Engineer: What surface of the target does this nanobody cover? The target is the HigA family addiction module antitoxin from Paraburkholderia tropica.

Target sequence: MAITHPTARIMSIRTSPPLHPGEILREHVLPALGHSIATAADELSVSRSRLAHVIHERTTLSCEMAIRIEKWLRNIPGGGTADQWISLQTAFDLWRAREKGIIGVQRLPDSAFRFR

Starting nanobody: QVQLQESGGGLVQAGGSLRLSCAASGRTLSGFARGWFRQAPGKEREFVAAVSGNGRSTYYADSVKGRFTISRDNAKNTVFLQMNSLKPEDTAVYYCAGWLPLFVDVADPADGYWGKGTQVTVSS

Analyst: It covers a largely nonpolar patch where helices meet a glycine-rich loop. In the binder's CDR3, Leu102 rests on target Val29 and Trp85, and Phe103 lies against target Gly79, Gly80, Gln84, Trp85 and Leu88. Binder Trp99, Leu100 and Tyr113 gather around target Pro77. Binder Phe32 meets target Ala32 and Ile76, and framework Phe47 meets target Pro6.

Numbering runs sequentially along each chain, without an antibody scheme. The structures and binding effects we discuss are all computed, and none is an experimental measurement.

Engineer: What happens with the substitution G98T?

Analyst: Binder Gly98, in CDR3, only grazes target Pro77. Threonine is predicted to impair binding severely, and the variant has no reliable placement on the target. A branched side chain may disturb the base of the loop, though no contact confirms that.

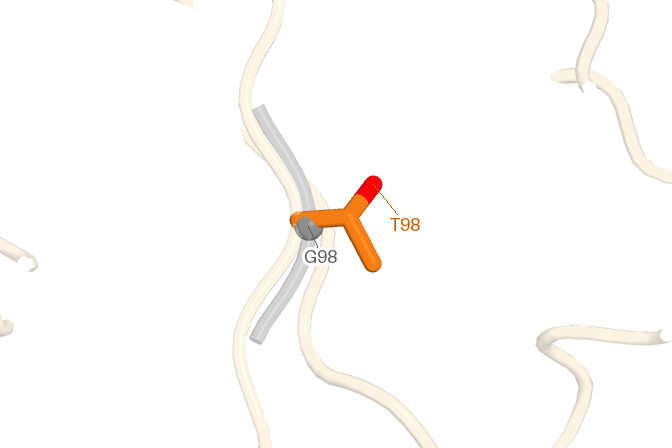
G98T is overlaid on the earlier pose with the old residue gray and the new one orange; target residues, blue in close-ups, are too distant to appear here. Each close-up shows one of several predicted models, with close polar atoms joined by dashes; the discussion ignores those that don't recur across predictions.

Engineer: And L100F+Y113F?

Analyst: Binder Leu100 sits against target Ile76 and Gly78 and makes a backbone-to-backbone hydrogen bond with target Pro77, on which binder Tyr113 also rests. The pair is predicted to impair binding greatly, leaving no trustworthy pose. The ring at position 100 could crowd the target loop, or the tyrosine hydroxyl could matter; this variant cannot separate them.

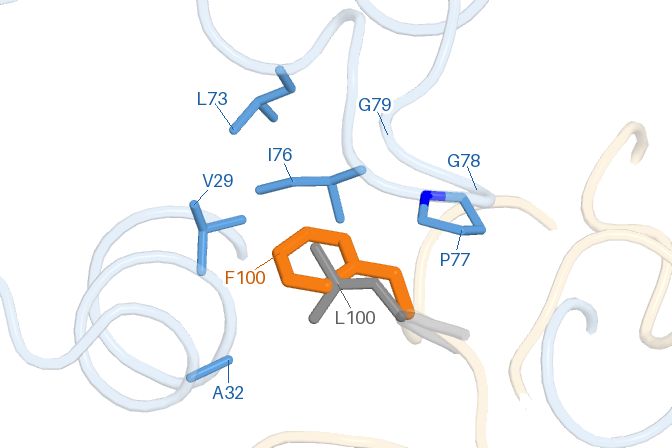
L100F is shown with target Val29, Ala32, Leu73 and Ile76 through Gly79.

Engineer: What about G112V?

Analyst: Binder Gly112, late in CDR3, brushes target Pro77. Valine is predicted to impair binding, and the arrangement of the complex becomes uncertain. Its branched side chain may be too bulky here.

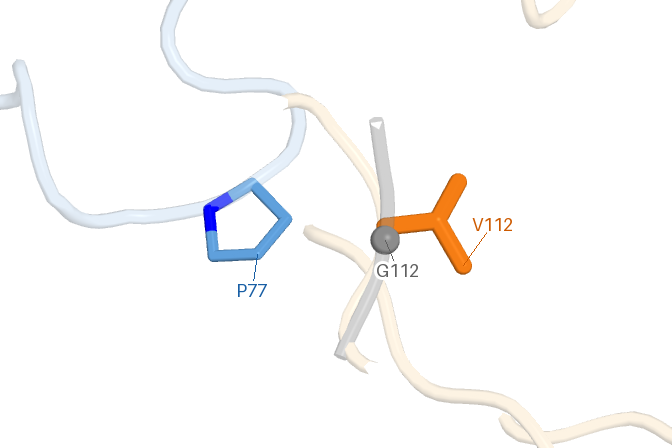
G112V is superimposed on the earlier pose beside target Pro77.

Engineer: How does R27S fare, over in CDR1?

Analyst: Binder Arg27 makes glancing contact with target Leu33 and Ile76. Serine is predicted to impair binding sharply, with no dependable pose. Such light contacts do not explain so large an effect.

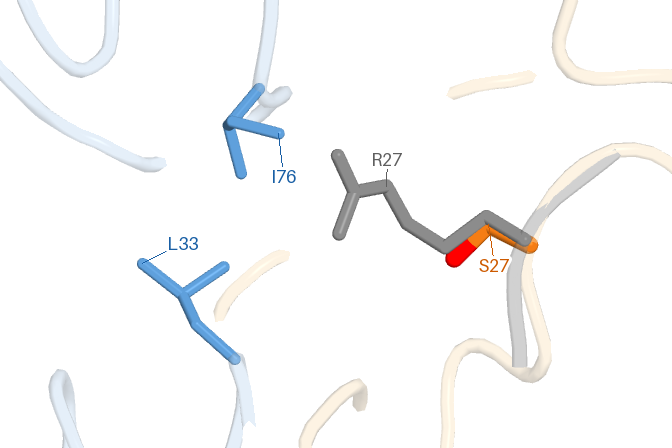
R27S is laid onto the earlier pose near target Leu33 and Ile76.

Engineer: What does F103W do?

Analyst: Binder Phe103 spans target Gly79 and Gly80 in the loop and Gln84, Trp85 and Leu88 in the helix. Tryptophan is predicted to impair binding, and the nanobody cannot be placed with confidence. The larger indole may fit poorly between loop and helix. The starting design remains the baseline.

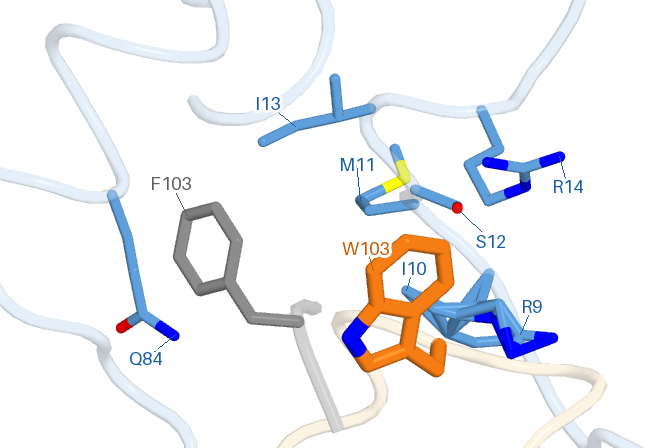
F103W, overlaid on the earlier pose, appears with target Arg9 through Arg14 and Gln84.

Engineer: What about S57I+V104Q?

Analyst: Binder Ser57, in CDR2, has no persistent target contact, while Val104, in CDR3, skims target Arg9. Together the substitutions are predicted to improve binding, so both enter the baseline.

The pose shifts, and binder Leu102 gains contact with target Ile24. Binder Ile57 has no steady partner yet, and Gln104 only grazes target Gly78. The benefit may come from reseating the nanobody, but neither substitution can be credited alone.

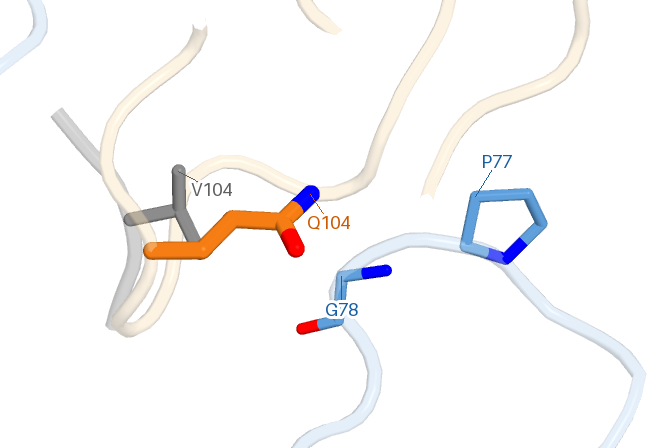
V104Q is shown near target Pro77 and Gly78.

Engineer: How does F103W behave on that baseline?

Analyst: Binder Phe103 still lies against the same target glycines, Gln84, Trp85 and Leu88. Here tryptophan is predicted to impair binding severely, again without a reliable pose. Seeing this on both backgrounds suggests that the site itself suits the smaller ring.

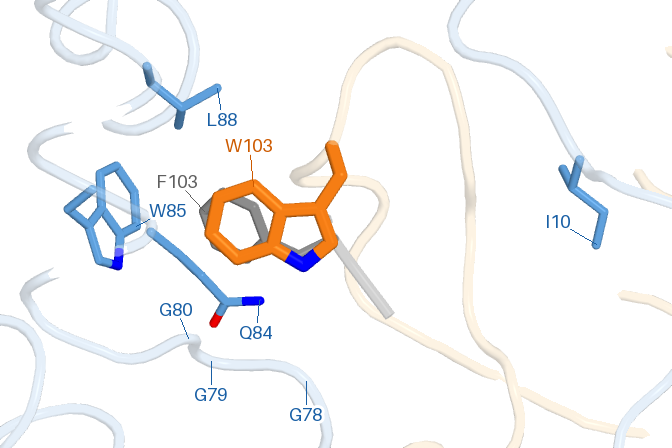
F103W appears among target Ile10, Gly78 through Gly80, Gln84, Trp85 and Leu88.

Engineer: And F103W+V106I?

Analyst: Binder Phe103 has those same contacts, and Val106, also in CDR3, rests on target Pro6. This combination is predicted to impair binding greatly, and no convincing complex emerges. Tryptophan alone was enough for a large loss, so we learn only that isoleucine does not rescue it.

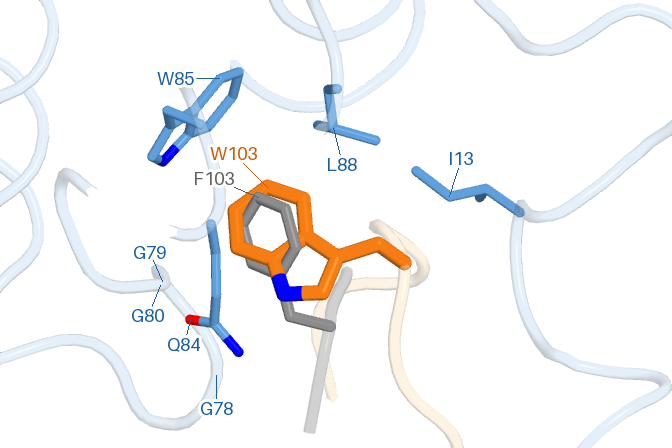
F103W is drawn with target Ile13, Gly78 through Gly80, Gln84, Trp85 and Leu88.

Engineer: What if leucine and phenylalanine trade places, as L100F+F103L?

Analyst: Binder Leu100 holds the target loop from Ile76 to Gly78, and binder Phe103 reaches from that loop to the helix bearing target Trp85. The swap is predicted to impair binding heavily, leaving the pose unresolved. Composition is unchanged, so the shape at each position probably matters more than overall hydrophobicity. Either substitution, or both, could be responsible.

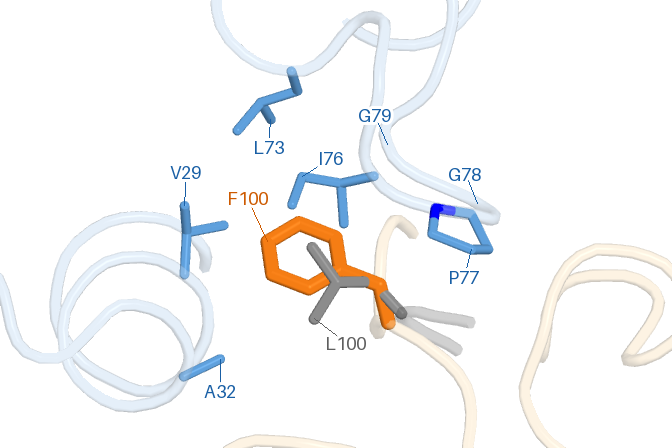
L100F is pictured beside target Val29, Ala32, Leu73 and Ile76 through Gly79.

Engineer: How about W99V+F103Y?

Analyst: Binder Trp99 leans on target Pro77, while binder Phe103 occupies its site by target Trp85 and Leu88. These substitutions are predicted to impair binding severely, with no credible placement. Valine removes a broad aromatic face, and tyrosine adds a hydroxyl that may be costly to bury, but their effects are not separated.

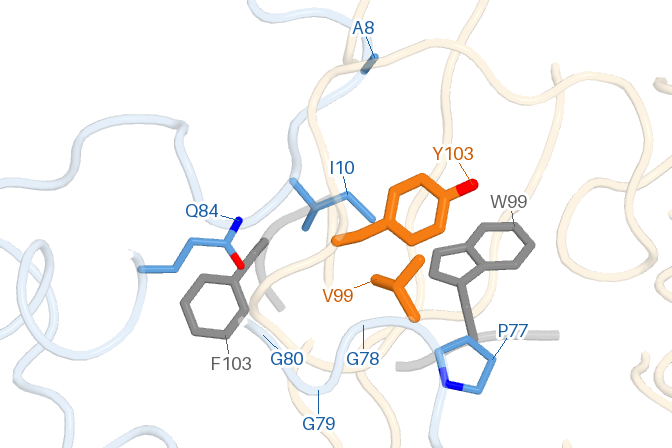
W99V+F103Y is shown with target Ala8, Ile10, Pro77 through Gly80 and Gln84.

Engineer: What does G112A give?

Analyst: Binder Gly112 still just brushes target Pro77. Alanine is predicted to improve binding and joins S57I+V104Q in the baseline. The pose shifts, although contact with the proline stays marginal. A methyl group may steady the CDR3 backbone while avoiding the bulk of valine, which was unfavorable on the starting background.

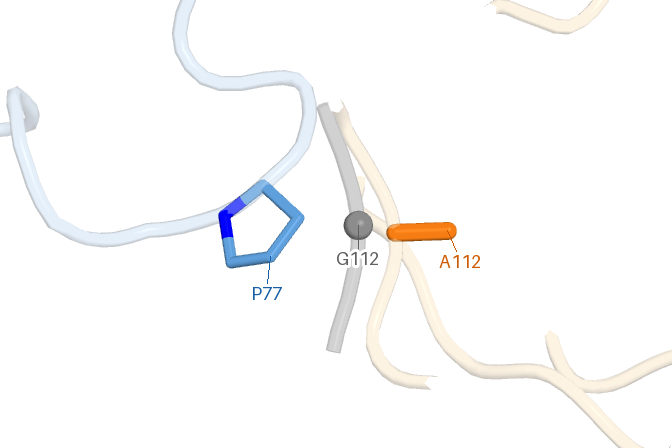
G112A is drawn next to target Pro77.

Engineer: And its neighbor, with D111L?

Analyst: In the baseline, binder Asp111 lies against target Pro77 and hydrogen-bonds to the backbone of target Gly78. Leucine is predicted to impair binding. It only skims those residues, and as the pose moves, binder Ala107 gains contact with target His5 while binder Arg45 loses target Ile3. A leucine side chain cannot form the hydrogen bond, which probably contributes to the loss.

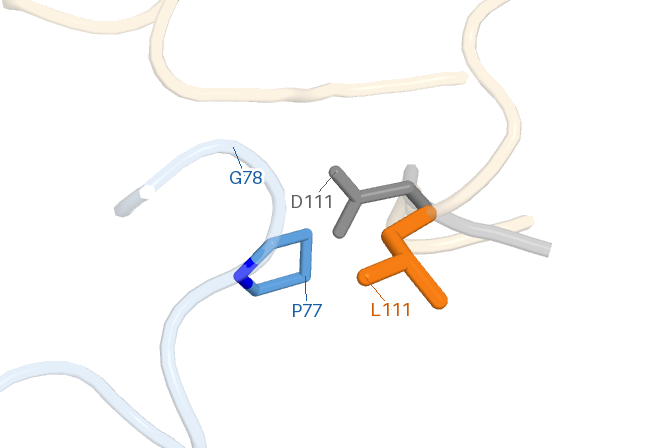
D111L appears with target Pro77 and Gly78.

Engineer: What about W99Y?

Analyst: Binder Trp99 rests against target Pro77. Tyrosine is predicted to impair binding sharply. It contacts target Ile10 instead, in a shifted pose where binder Leu100 loses its backbone hydrogen bond to target Pro77 and its packing against Gly78. Binder Arg45 also leaves target Ile3. The indole may keep CDR3 aligned with the target loop in a way the smaller ring cannot.

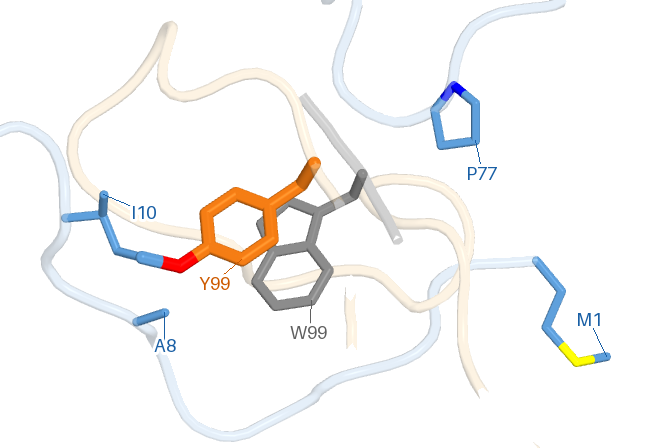
W99Y is shown with target Met1, Ala8, Ile10 and Pro77.

Engineer: How does Q104E+V106S fare?

Analyst: In the current pose, neither binder Gln104 nor Val106 keeps a steady target contact. The pair is predicted to improve binding, and both are carried forward. Binder Glu104 settles against target Ala8 and Thr15 and hydrogen-bonds to Thr15, while binder Ser106 lightly touches target His5. The new bond is a plausible reason, and serine may suit an exposed position, but neither substitution is tested alone.

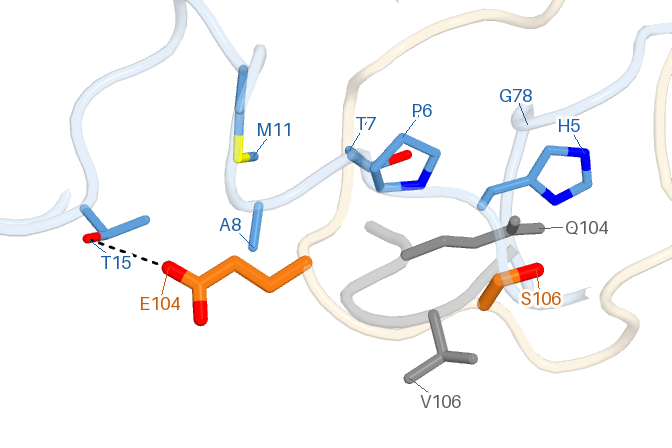
Q104E+V106S is pictured with target His5 through Ala8, Met11, Thr15 and Gly78.

Engineer: What happens with Y59D+L102F?

Analyst: Binder Tyr59, in CDR2, lies along target Arg9, and binder Leu102 sits on target Val29 and Trp85. This variant is predicted to impair binding greatly.

Binder Asp59 forms a salt bridge with target Arg9, and binder Phe102 meets target Met11, Ile13, Ile24, His28 and Val29, but no longer Trp85. Exposed salt bridges often contribute little, and the new contacts may not repay the lost packing. The cost cannot be assigned to either substitution.

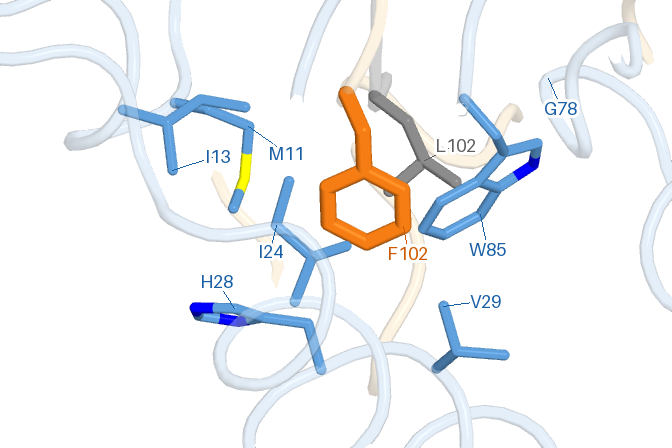
L102F is drawn among target Met11, Ile13, Ile24, His28, Val29, Gly78 and Trp85.

Engineer: And R27I?

Analyst: Binder Arg27 grazes target Ala32, Leu33 and Ile76. Isoleucine is predicted to impair binding severely. It makes no lasting target contact, and binder Ala50 loses target Ile10, even as binder Glu104 gains packing and a salt bridge with target Arg14. Since serine is also unfavorable, arginine's length or charge may support CDR1, though the contacts leave the cause unclear.

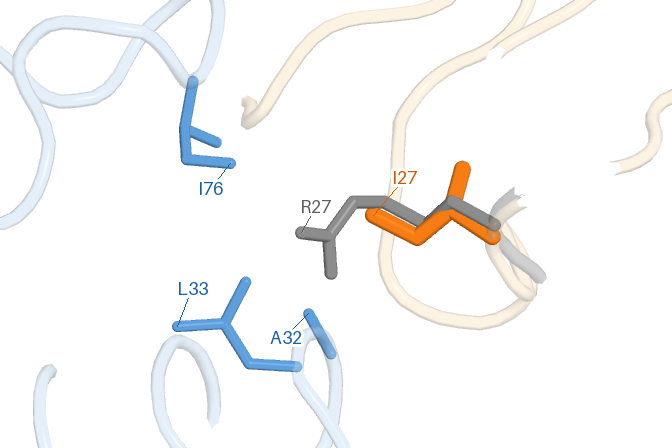
R27I appears near target Ala32, Leu33 and Ile76.

Engineer: Which design comes out best overall?

Analyst: The one carrying S57I+Q104E+V106S+G112A, with position 104 having passed through glutamine. That set is predicted to improve binding greatly over the start, and its interface is modelled with confidence.

Final nanobody: QVQLQESGGGLVQAGGSLRLSCAASGRTLSGFARGWFRQAPGKEREFVAAVSGNGRITYYADSVKGRFTISRDNAKNTVFLQMNSLKPEDTAVYYCAGWLPLFEDSADPADAYWGKGTQVTVSS

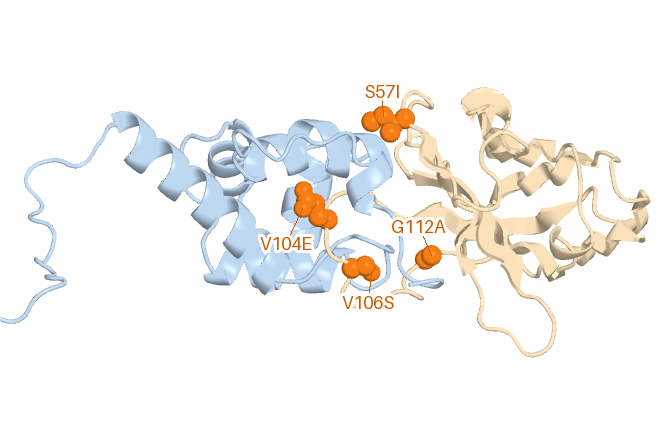
The whole final complex shows the target in pale blue, the binder in pale orange and the side chains that differ from the start as orange spheres.

Engineer: So what does this target want from a binder?

Analyst: The predictions favor a CDR3 closely fitted around target Pro77. On the binder, that means tryptophan at 99, which finally also meets target Pro6 and hydrogen-bonds to Thr7, and aspartate at 111 to bond with the backbone of target Gly78. Binder Leu100, with its backbone hydrogen bond, and Tyr113 complete that grip, while Leu102 and Phe103 cover the nonpolar surface around target Trp85. The evidence at binder positions 100, 102 and 113 comes only from paired substitutions.

The favored design also engages the target's N-terminal stretch. Binder Glu104 bonds to target Thr15, binder Tyr59 lies on target Arg9, and binder Ala50 and Ile57 reach target Ile10. Small side chains appear to suit binder positions 106 and 112.

The predictions argue against tryptophan at binder position 103, threonine at 98, valine at 112, a smaller ring at 99 and leucine at 111. They also favor keeping binder Arg27, however slight its contacts look.